# Reshaping an antibody against a Fusarium ketoreductase-domain protein

The target was a ketoreductase (KR) domain-containing protein from the fungus Fusarium oxysporum, and the sequence used may cover only one domain of it.

Target sequence: MSSYVISGVSRGIGFELLRQLSENPANSVFGLVRNKAAVETKVAAEIGRSNIYIIQADTTDPDALKKAAQVVSEKTNGTLDYIIA

The binder was an antibody Fv, numbered here sequentially along each chain.

Starting heavy and light chains: VH: EVQLQESGPSLVKPSQTLSLTCSVTGDSVTNSDLSWIRKFPGNKLEYMGYISYKGRTYYHPSLKSRISITRDTSKNQYYLQLNSVTTEDTATYYCARGTFVYWGQGTSVTVSS VL: DIVLTQSPATLSVTPGDSVSLSCRASQSVQYRLHWYQQKSHESPRLLIKYGDDPYSGIPSRFSGSGSGTDFTLSINSVETEDFGMYFCQQDQTLLQTFGGGTKLEIK

The site centered on a target loop running from Gly48 to Asn51. Before it came a helix carrying Lys36, Glu40, Ala44 and Ala45, and after it a strand carrying Ile52 and Tyr53. Other helices supplied Arg19, Glu23 and Lys75. At the outset, the heavy chain met the target around Glu23, Ala44, Ala45 and the loop, while the light chain covered the strand, Lys36, Glu40 and Lys75.

Every structure and binding effect here was predicted from computer models of the interface, and none was measured. Each step made one or more swaps in the baseline, the best design up to that point.

## 1. Heavy position 98

The swap heavy p.Gly98Arg was predicted to destabilize binding. Heavy Gly98, in CDR-H3, had no steady contact with the target, and the arginine variant could not be placed with confidence. A large cation near the target's Arg49 may have been hard to accommodate in this version of the CDR. The baseline stood.

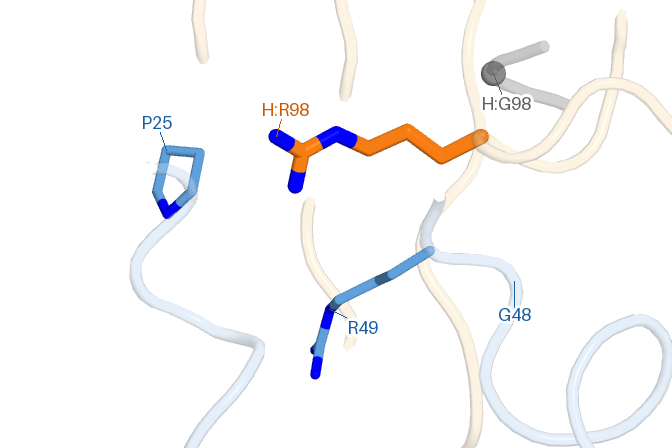
Heavy p.Gly98Arg near target Pro25, Gly48 and Arg49, with the old side chain in gray, the new one in orange and target residues in blue. Throughout, dashed lines are the polar contacts of just the one model drawn; the text goes by what most predictions agree on, which may be fewer bonds.

## 2. Light position 53

With light p.Asp53Ile, the predicted verdict was impaired binding. Light Asp53, in CDR-L2, had formed a salt bridge with the target's Lys36 and rested against its Tyr53, despite lying near the like-charged Glu40. The variant had no reliable pose and was dropped. Isoleucine cannot pair with a lysine's charge, which probably mattered.

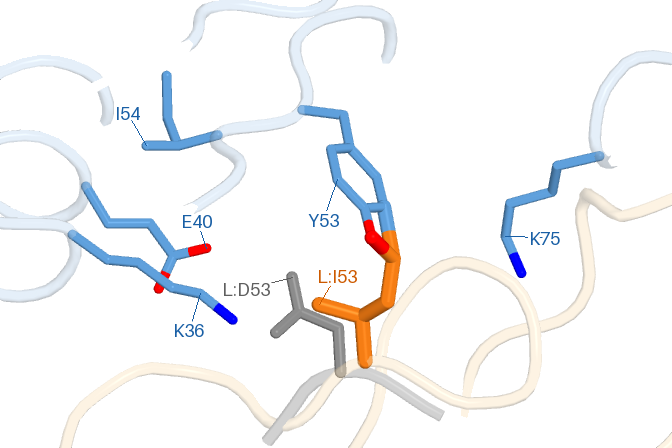
Light p.Asp53Ile beside target Lys36, Glu40 and Tyr53.

## 3. Light position 53

When light p.Asp53Arg was introduced, the modelled complex was weaker. Arginine could in principle have paired with the target's Glu40, but it also put a positive charge where the bridge to Lys36 had been. No trustworthy pose emerged to show either effect, and the aspartate stayed.

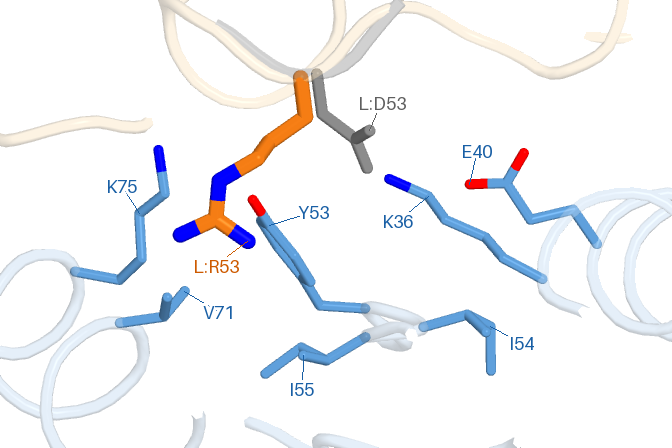
Light p.Asp53Arg, overlaid on the baseline pose, with target Lys36, Glu40, Tyr53 and Lys75.

## 4. Heavy positions 29 and 99

The pair heavy p.Val29Ile/p.Thr99Asp was predicted to stabilize binding and became the baseline. Heavy Thr99, in CDR-H3, had only grazed the target's Ser50. Aspartate there lay against Gly48 and Arg49 and made a backbone-to-backbone hydrogen bond with Gly48. Light Tyr55 also settled against the target's Glu40, and light Lys49 no longer sat close to its Lys36.

An acid plausibly suited a loop bearing an arginine, while heavy position 29, in CDR-H1, made no steady contact before or after. Still, the swaps came together, so neither could claim the gain.

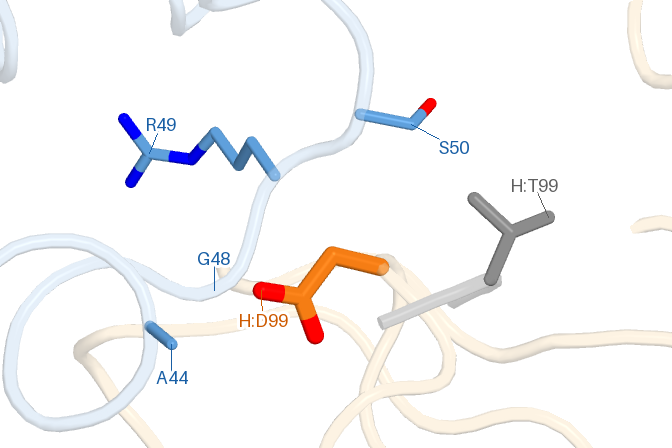
Heavy p.Thr99Asp with target Ala44, Gly48, Arg49 and Ser50.

## 5. Heavy positions 31 and 99

For heavy p.Asn31Asp/p.Asp99Thr, the verdict was little change in predicted binding. In CDR-H1, heavy Asp31 leaned on the target's Arg19, which asparagine had only brushed. Heavy Thr99 touched the target's Arg49 and Ser50 but lost the hydrogen bond to Gly48, and light Tyr55 and Ser56 lost contacts with its Glu40. Gains and losses may have cancelled. The baseline was kept.

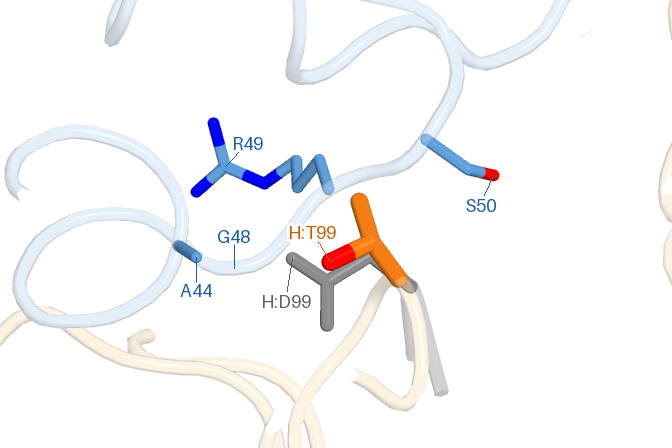
Heavy p.Asp99Thr with target Ala44, Gly48, Arg49 and Ser50.

## 6. Heavy position 97

Once heavy p.Arg97Tyr went in, the complex was computed to be weaker. Heavy Arg97, in CDR-H3, had hydrogen-bonded to the backbone of the target's Ala45. Arginine suits the exposed carbonyls near a helix's end, and a stiff aromatic ring may not have reached them as well. The variant's pose was uncertain, and it was set aside.

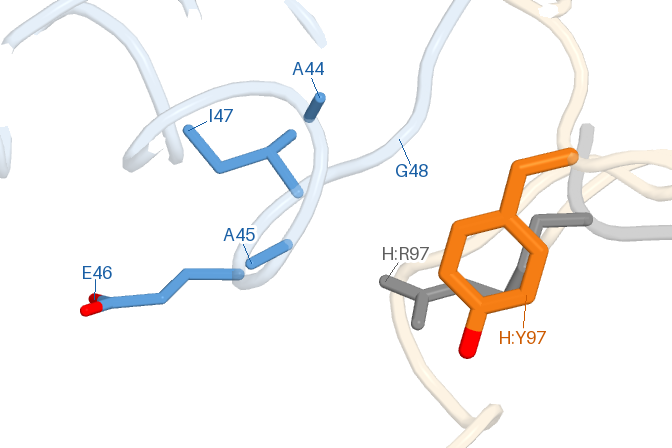
Heavy p.Arg97Tyr beside the target stretch from Ala44 to Gly48.

## 7. Light positions 53 and 55

The combination light p.Asp53Gln/p.Tyr55Ile was predicted to be strongly destabilizing. It removed the charge that paired with the target's Lys36 along with the ring that lay against its Glu40. With both CDR-L2 residues changed and no dependable pose, the blame could not be divided. Neither swap was kept.

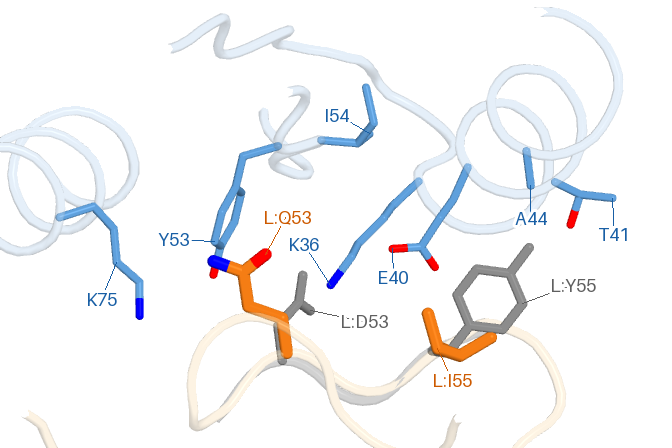
Light p.Asp53Gln/p.Tyr55Ile, overlaid on the baseline pose, with target Lys36, Glu40, Ala44 and Tyr53.

## 8. Heavy position 99 and light position 30

With heavy p.Asp99Thr and light p.Gln30Gly, the predicted verdict was impairment. Heavy Asp99 had held the target's Gly48 and Arg49, whereas light Gln30, in CDR-L1, had only skimmed its Asn77. The models did not settle on a convincing pose. Losing the aspartate or loosening CDR-L1 with a glycine could each have contributed, and the baseline remained.

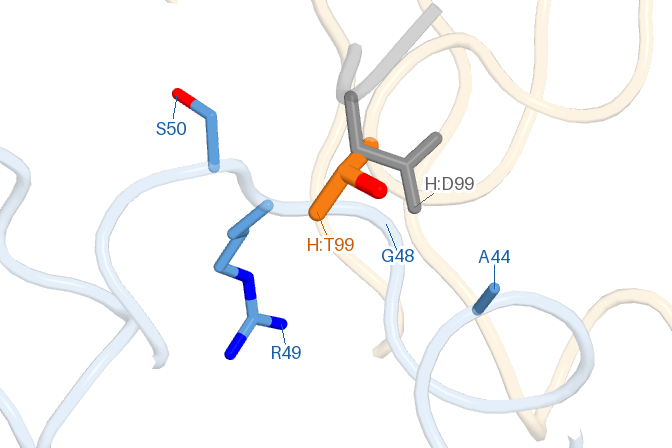
Heavy p.Asp99Thr near target Ala44, Gly48, Arg49 and Ser50.

## 9. Light positions 49 and 53

When light p.Lys49Met/p.Asp53Ile was introduced, the modelled complex was far weaker, and the pair was discarded. Light Lys49, a framework residue, had made only glancing contact with the target's Ile52, while light Asp53 had bridged to its Lys36. No reliable pose was found. Hydrophobic side chains seemed a poor match for the charged patch around the target's Lys36 and Glu40.

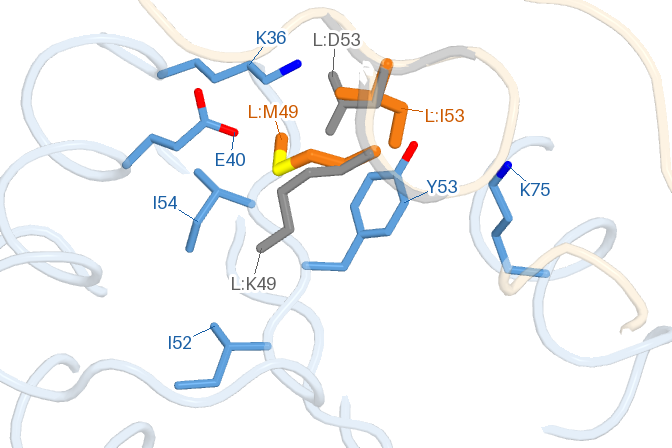
Light p.Lys49Met/p.Asp53Ile, overlaid on the baseline pose, with target Lys36, Glu40, Ile52 and Tyr53.

## 10. Heavy position 98

The swap heavy p.Gly98Arg was predicted to be strongly stabilizing and became the baseline. Glycine had just grazed the target's Gly48 and Ser50. Arginine made a backbone-to-backbone hydrogen bond with Gly48, despite bringing its charge near Arg49. Heavy Asp99 and light Tyr50 gained contact with the target's Ser50, and light Lys49 with its Glu40, although heavy Tyr53 lost a hydrogen bond to Glu23.

This same swap had hurt the prediction in step 1, before heavy Ile29 and Asp99 arrived. Perhaps the neighboring aspartate now offset the added charge, letting the less flexible residue steady the CDR backbone.

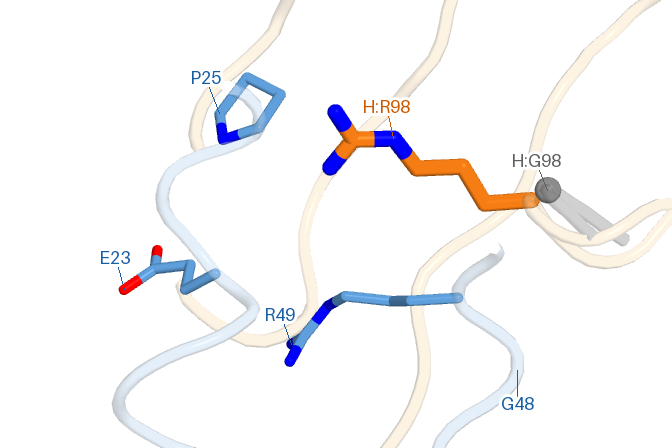
Heavy p.Gly98Arg with target Glu23, Pro25, Gly48 and Arg49.

## 11. Light position 32

For light p.Arg32Leu, the verdict was a drop in predicted binding. Light Arg32, in CDR-L1, had rested on the target's Asn51. Leucine gave that up for a faint touch on the target's Tyr53, and light Lys49 lost its packing against Glu40. A shorter, nonpolar side chain apparently suited this polar spot less well, so the arginine stayed.

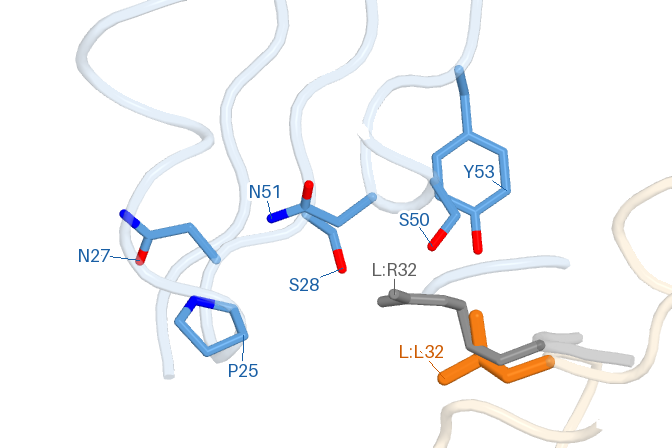
Light p.Arg32Leu near target Pro25, Ser28, Asn51 and Tyr53.

## 12. Light position 50

With light p.Tyr50Asp in place, the modelled complex was weaker. Light Tyr50, in CDR-L2, had hydrogen-bonded to the backbone of the target's Ser50 and Ile52, lain against Ser50 and Tyr53, and bonded to Lys75 through its own backbone. Aspartate retained only the contact with Tyr53, probably for lack of reach. Other losses included the salt bridge from heavy Lys54 to the target's Glu23. The swap was dropped.

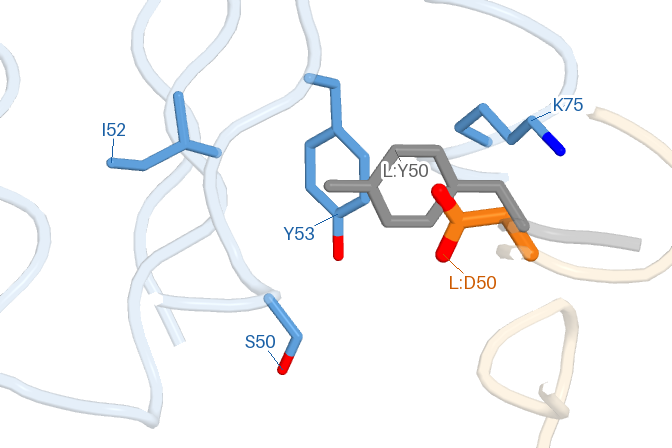
Light p.Tyr50Asp with target Ser50, Ile52, Tyr53 and Lys75.

## 13. Light position 53

The swap light p.Asp53Ser was predicted to destabilize binding and was not kept. Serine still hydrogen-bonded to the target's Lys36 and removed the like-charge pairing with Glu40. However, the salt bridge and the contact with the target's Tyr53 were gone, as was the bridge from light Lys49 to Glu40. Together with the isoleucine and arginine results, this suggested that the negative charge itself mattered.

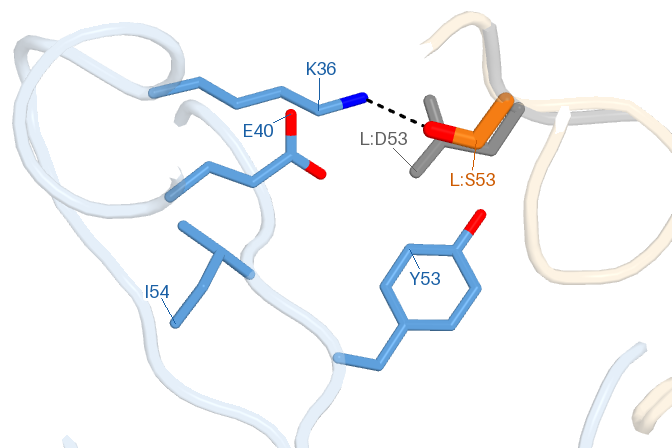
Light p.Asp53Ser beside target Lys36, Glu40 and Tyr53.

## 14. Light position 32

With light p.Arg32Pro, the predicted verdict was impairment, leaving the baseline unchanged. Proline lost the contact with the target's Asn51 and found no steady replacement. Heavy Lys54, light Lys49 and light Tyr50 also lost some packing against the target. Like leucine, proline lacked arginine's length and polarity, and it may have strained CDR-L1 as well.

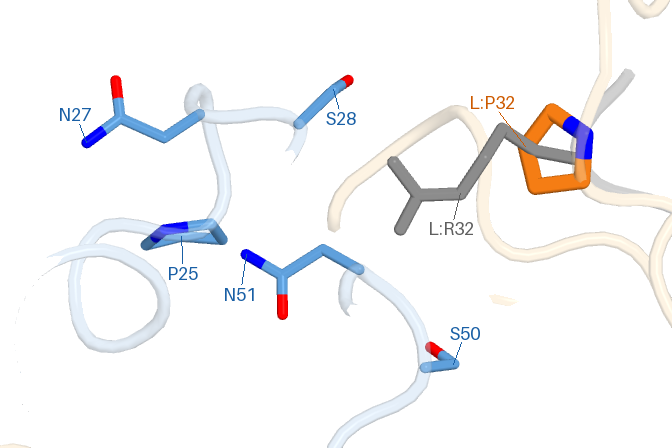
Light p.Arg32Pro near target Pro25, Ser28, Ser50 and Asn51.

## 15. Heavy positions 54 and 97

When heavy p.Lys54Arg/p.Arg97Gln was introduced, the complex was predicted to be far weaker, and both swaps were discarded. The contacts did little to explain this. Heavy Arg54, in CDR-H2, kept the salt bridge with the target's Glu23. Heavy Gln97 kept the hydrogen bonds to the backbone of Ala44 and Ala45 and also touched Gly48. Light Arg32 even gained a hydrogen bond to the target's Pro25 backbone. One possible cost was that heavy Asp27 now sat near the target's like-charged Glu46.

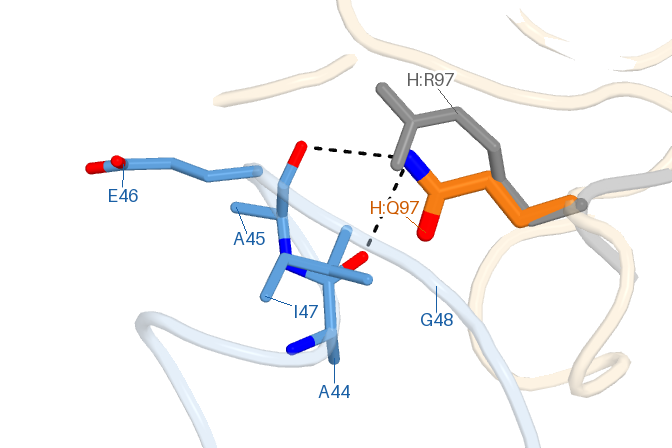
Heavy p.Arg97Gln beside the target stretch from Ala44 to Gly48.

## 16. Heavy position 99

The swap heavy p.Asp99Glu was predicted to be strongly destabilizing. Heavy Asp99 had nestled against the target's Gly48, Arg49 and Ser50, with its backbone bonded to Gly48. Glutamate preserved the charge, yet the variant could not be positioned with confidence. Its extra methylene may have been too much for a snug site, and the aspartate stayed.

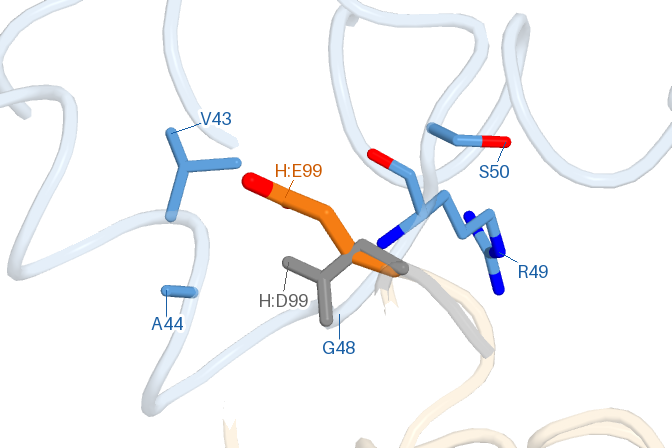
Heavy p.Asp99Glu with target Ala44, Gly48, Arg49 and Ser50.

## 17. Heavy position 53

For heavy p.Tyr53Asn, the predicted verdict was improvement, and the variant became the baseline. Heavy Tyr53, in CDR-H2, had lain across the target's Arg19, Glu23 and Arg49. Asparagine traded that for a hydrogen bond to Arg49, while heavy Lys54, light Lys49 and light Tyr50 each shed some packing. A small polar group may have suited this charged surface better than a bulky ring.

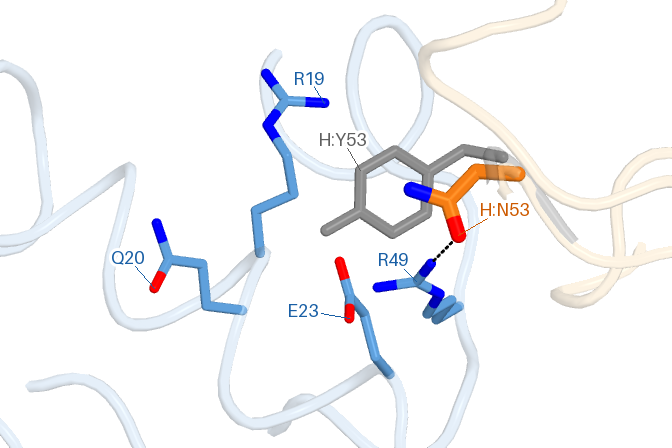
Heavy p.Tyr53Asn with target Arg19, Glu23 and Arg49.

## 18. Heavy position 99

When heavy p.Asp99Thr was introduced alone, the modelled complex was far weaker, so the baseline held. Threonine kept the backbone bond to the target's Gly48 and the contact with Arg49, but lost Ser50. Light Tyr55 left the target's Glu40 and light Lys49 neared its Lys36, although some packing returned elsewhere.

The swap had been tolerated in step 5, alongside heavy Asp31 and with glycine at heavy position 98. Now heavy Arg98 sat next door, and the aspartate's charge may have been needed to balance it.

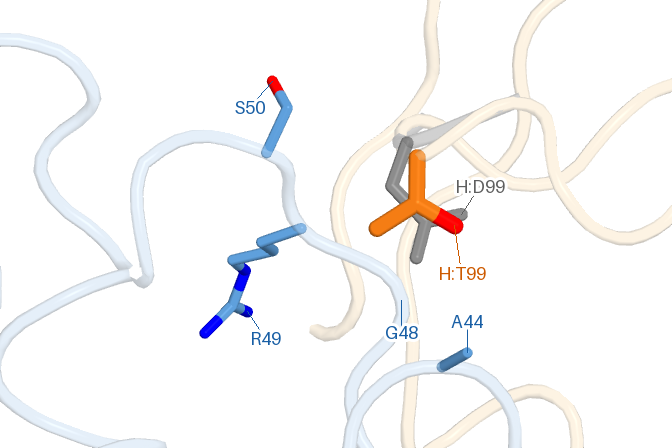
Heavy p.Asp99Thr beside target Ala44, Gly48, Arg49 and Ser50.

## The best design

The best design came from step 17 and carried heavy p.Val29Ile/p.Tyr53Asn/p.Gly98Arg/p.Thr99Asp, with the light chain unchanged. It had a confidently modelled interface and was predicted to bind far better than the starting antibody.

Final heavy and light chains: VH: EVQLQESGPSLVKPSQTLSLTCSVTGDSITNSDLSWIRKFPGNKLEYMGYISNKGRTYYHPSLKSRISITRDTSKNQYYLQLNSVTTEDTATYYCARRDFVYWGQGTSVTVSS VL: DIVLTQSPATLSVTPGDSVSLSCRASQSVQYRLHWYQQKSHESPRLLIKYGDDPYSGIPSRFSGSGSGTDFTLSINSVETEDFGMYFCQQDQTLLQTFGGGTKLEIK

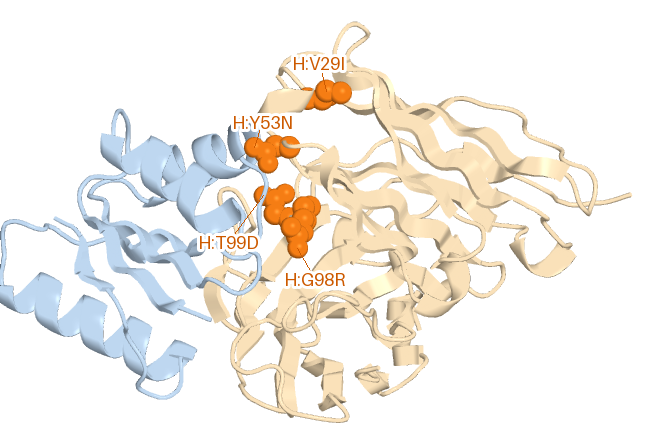
The whole final complex, with the target in pale blue, the binder in pale orange and the side chains that differ from the start as orange spheres.

## What this target wants from a binder

The predictions favored a close backbone fit to the target's Gly48, provided by heavy Arg98 and Asp99. Arginine helped only in the presence of heavy Ile29 and Asp99, and position 99 then called for a short acid, with glutamate and threonine both faring badly. The target's Arg49 was best served by compact polar partners: heavy Asn53 and, through a salt bridge in the final model, heavy Asp33. Heavy Arg97 held the backbone of the target's Ala44 and Ala45, and neither variant that replaced it did as well.

On the light chain, the models favored an aspartate at 53 for the target's Lys36, a tyrosine at 50 to reach the backbone of its Ser50 and Ile52, and a long, polar arginine at 32 against its Asn51. Salt bridges from heavy Lys54, light Lys49 and light Asp52 to the target's Glu23, Glu40 and Lys75, respectively, rounded out the interface, though none was tested in isolation.

The predictions argued against neutralizing or reversing the charge facing the target's Lys36, placing hydrophobic side chains on these polar patches, and shortening light Tyr50 or Arg32. They also showed that a swap's computed effect could reverse once the residues around it had changed.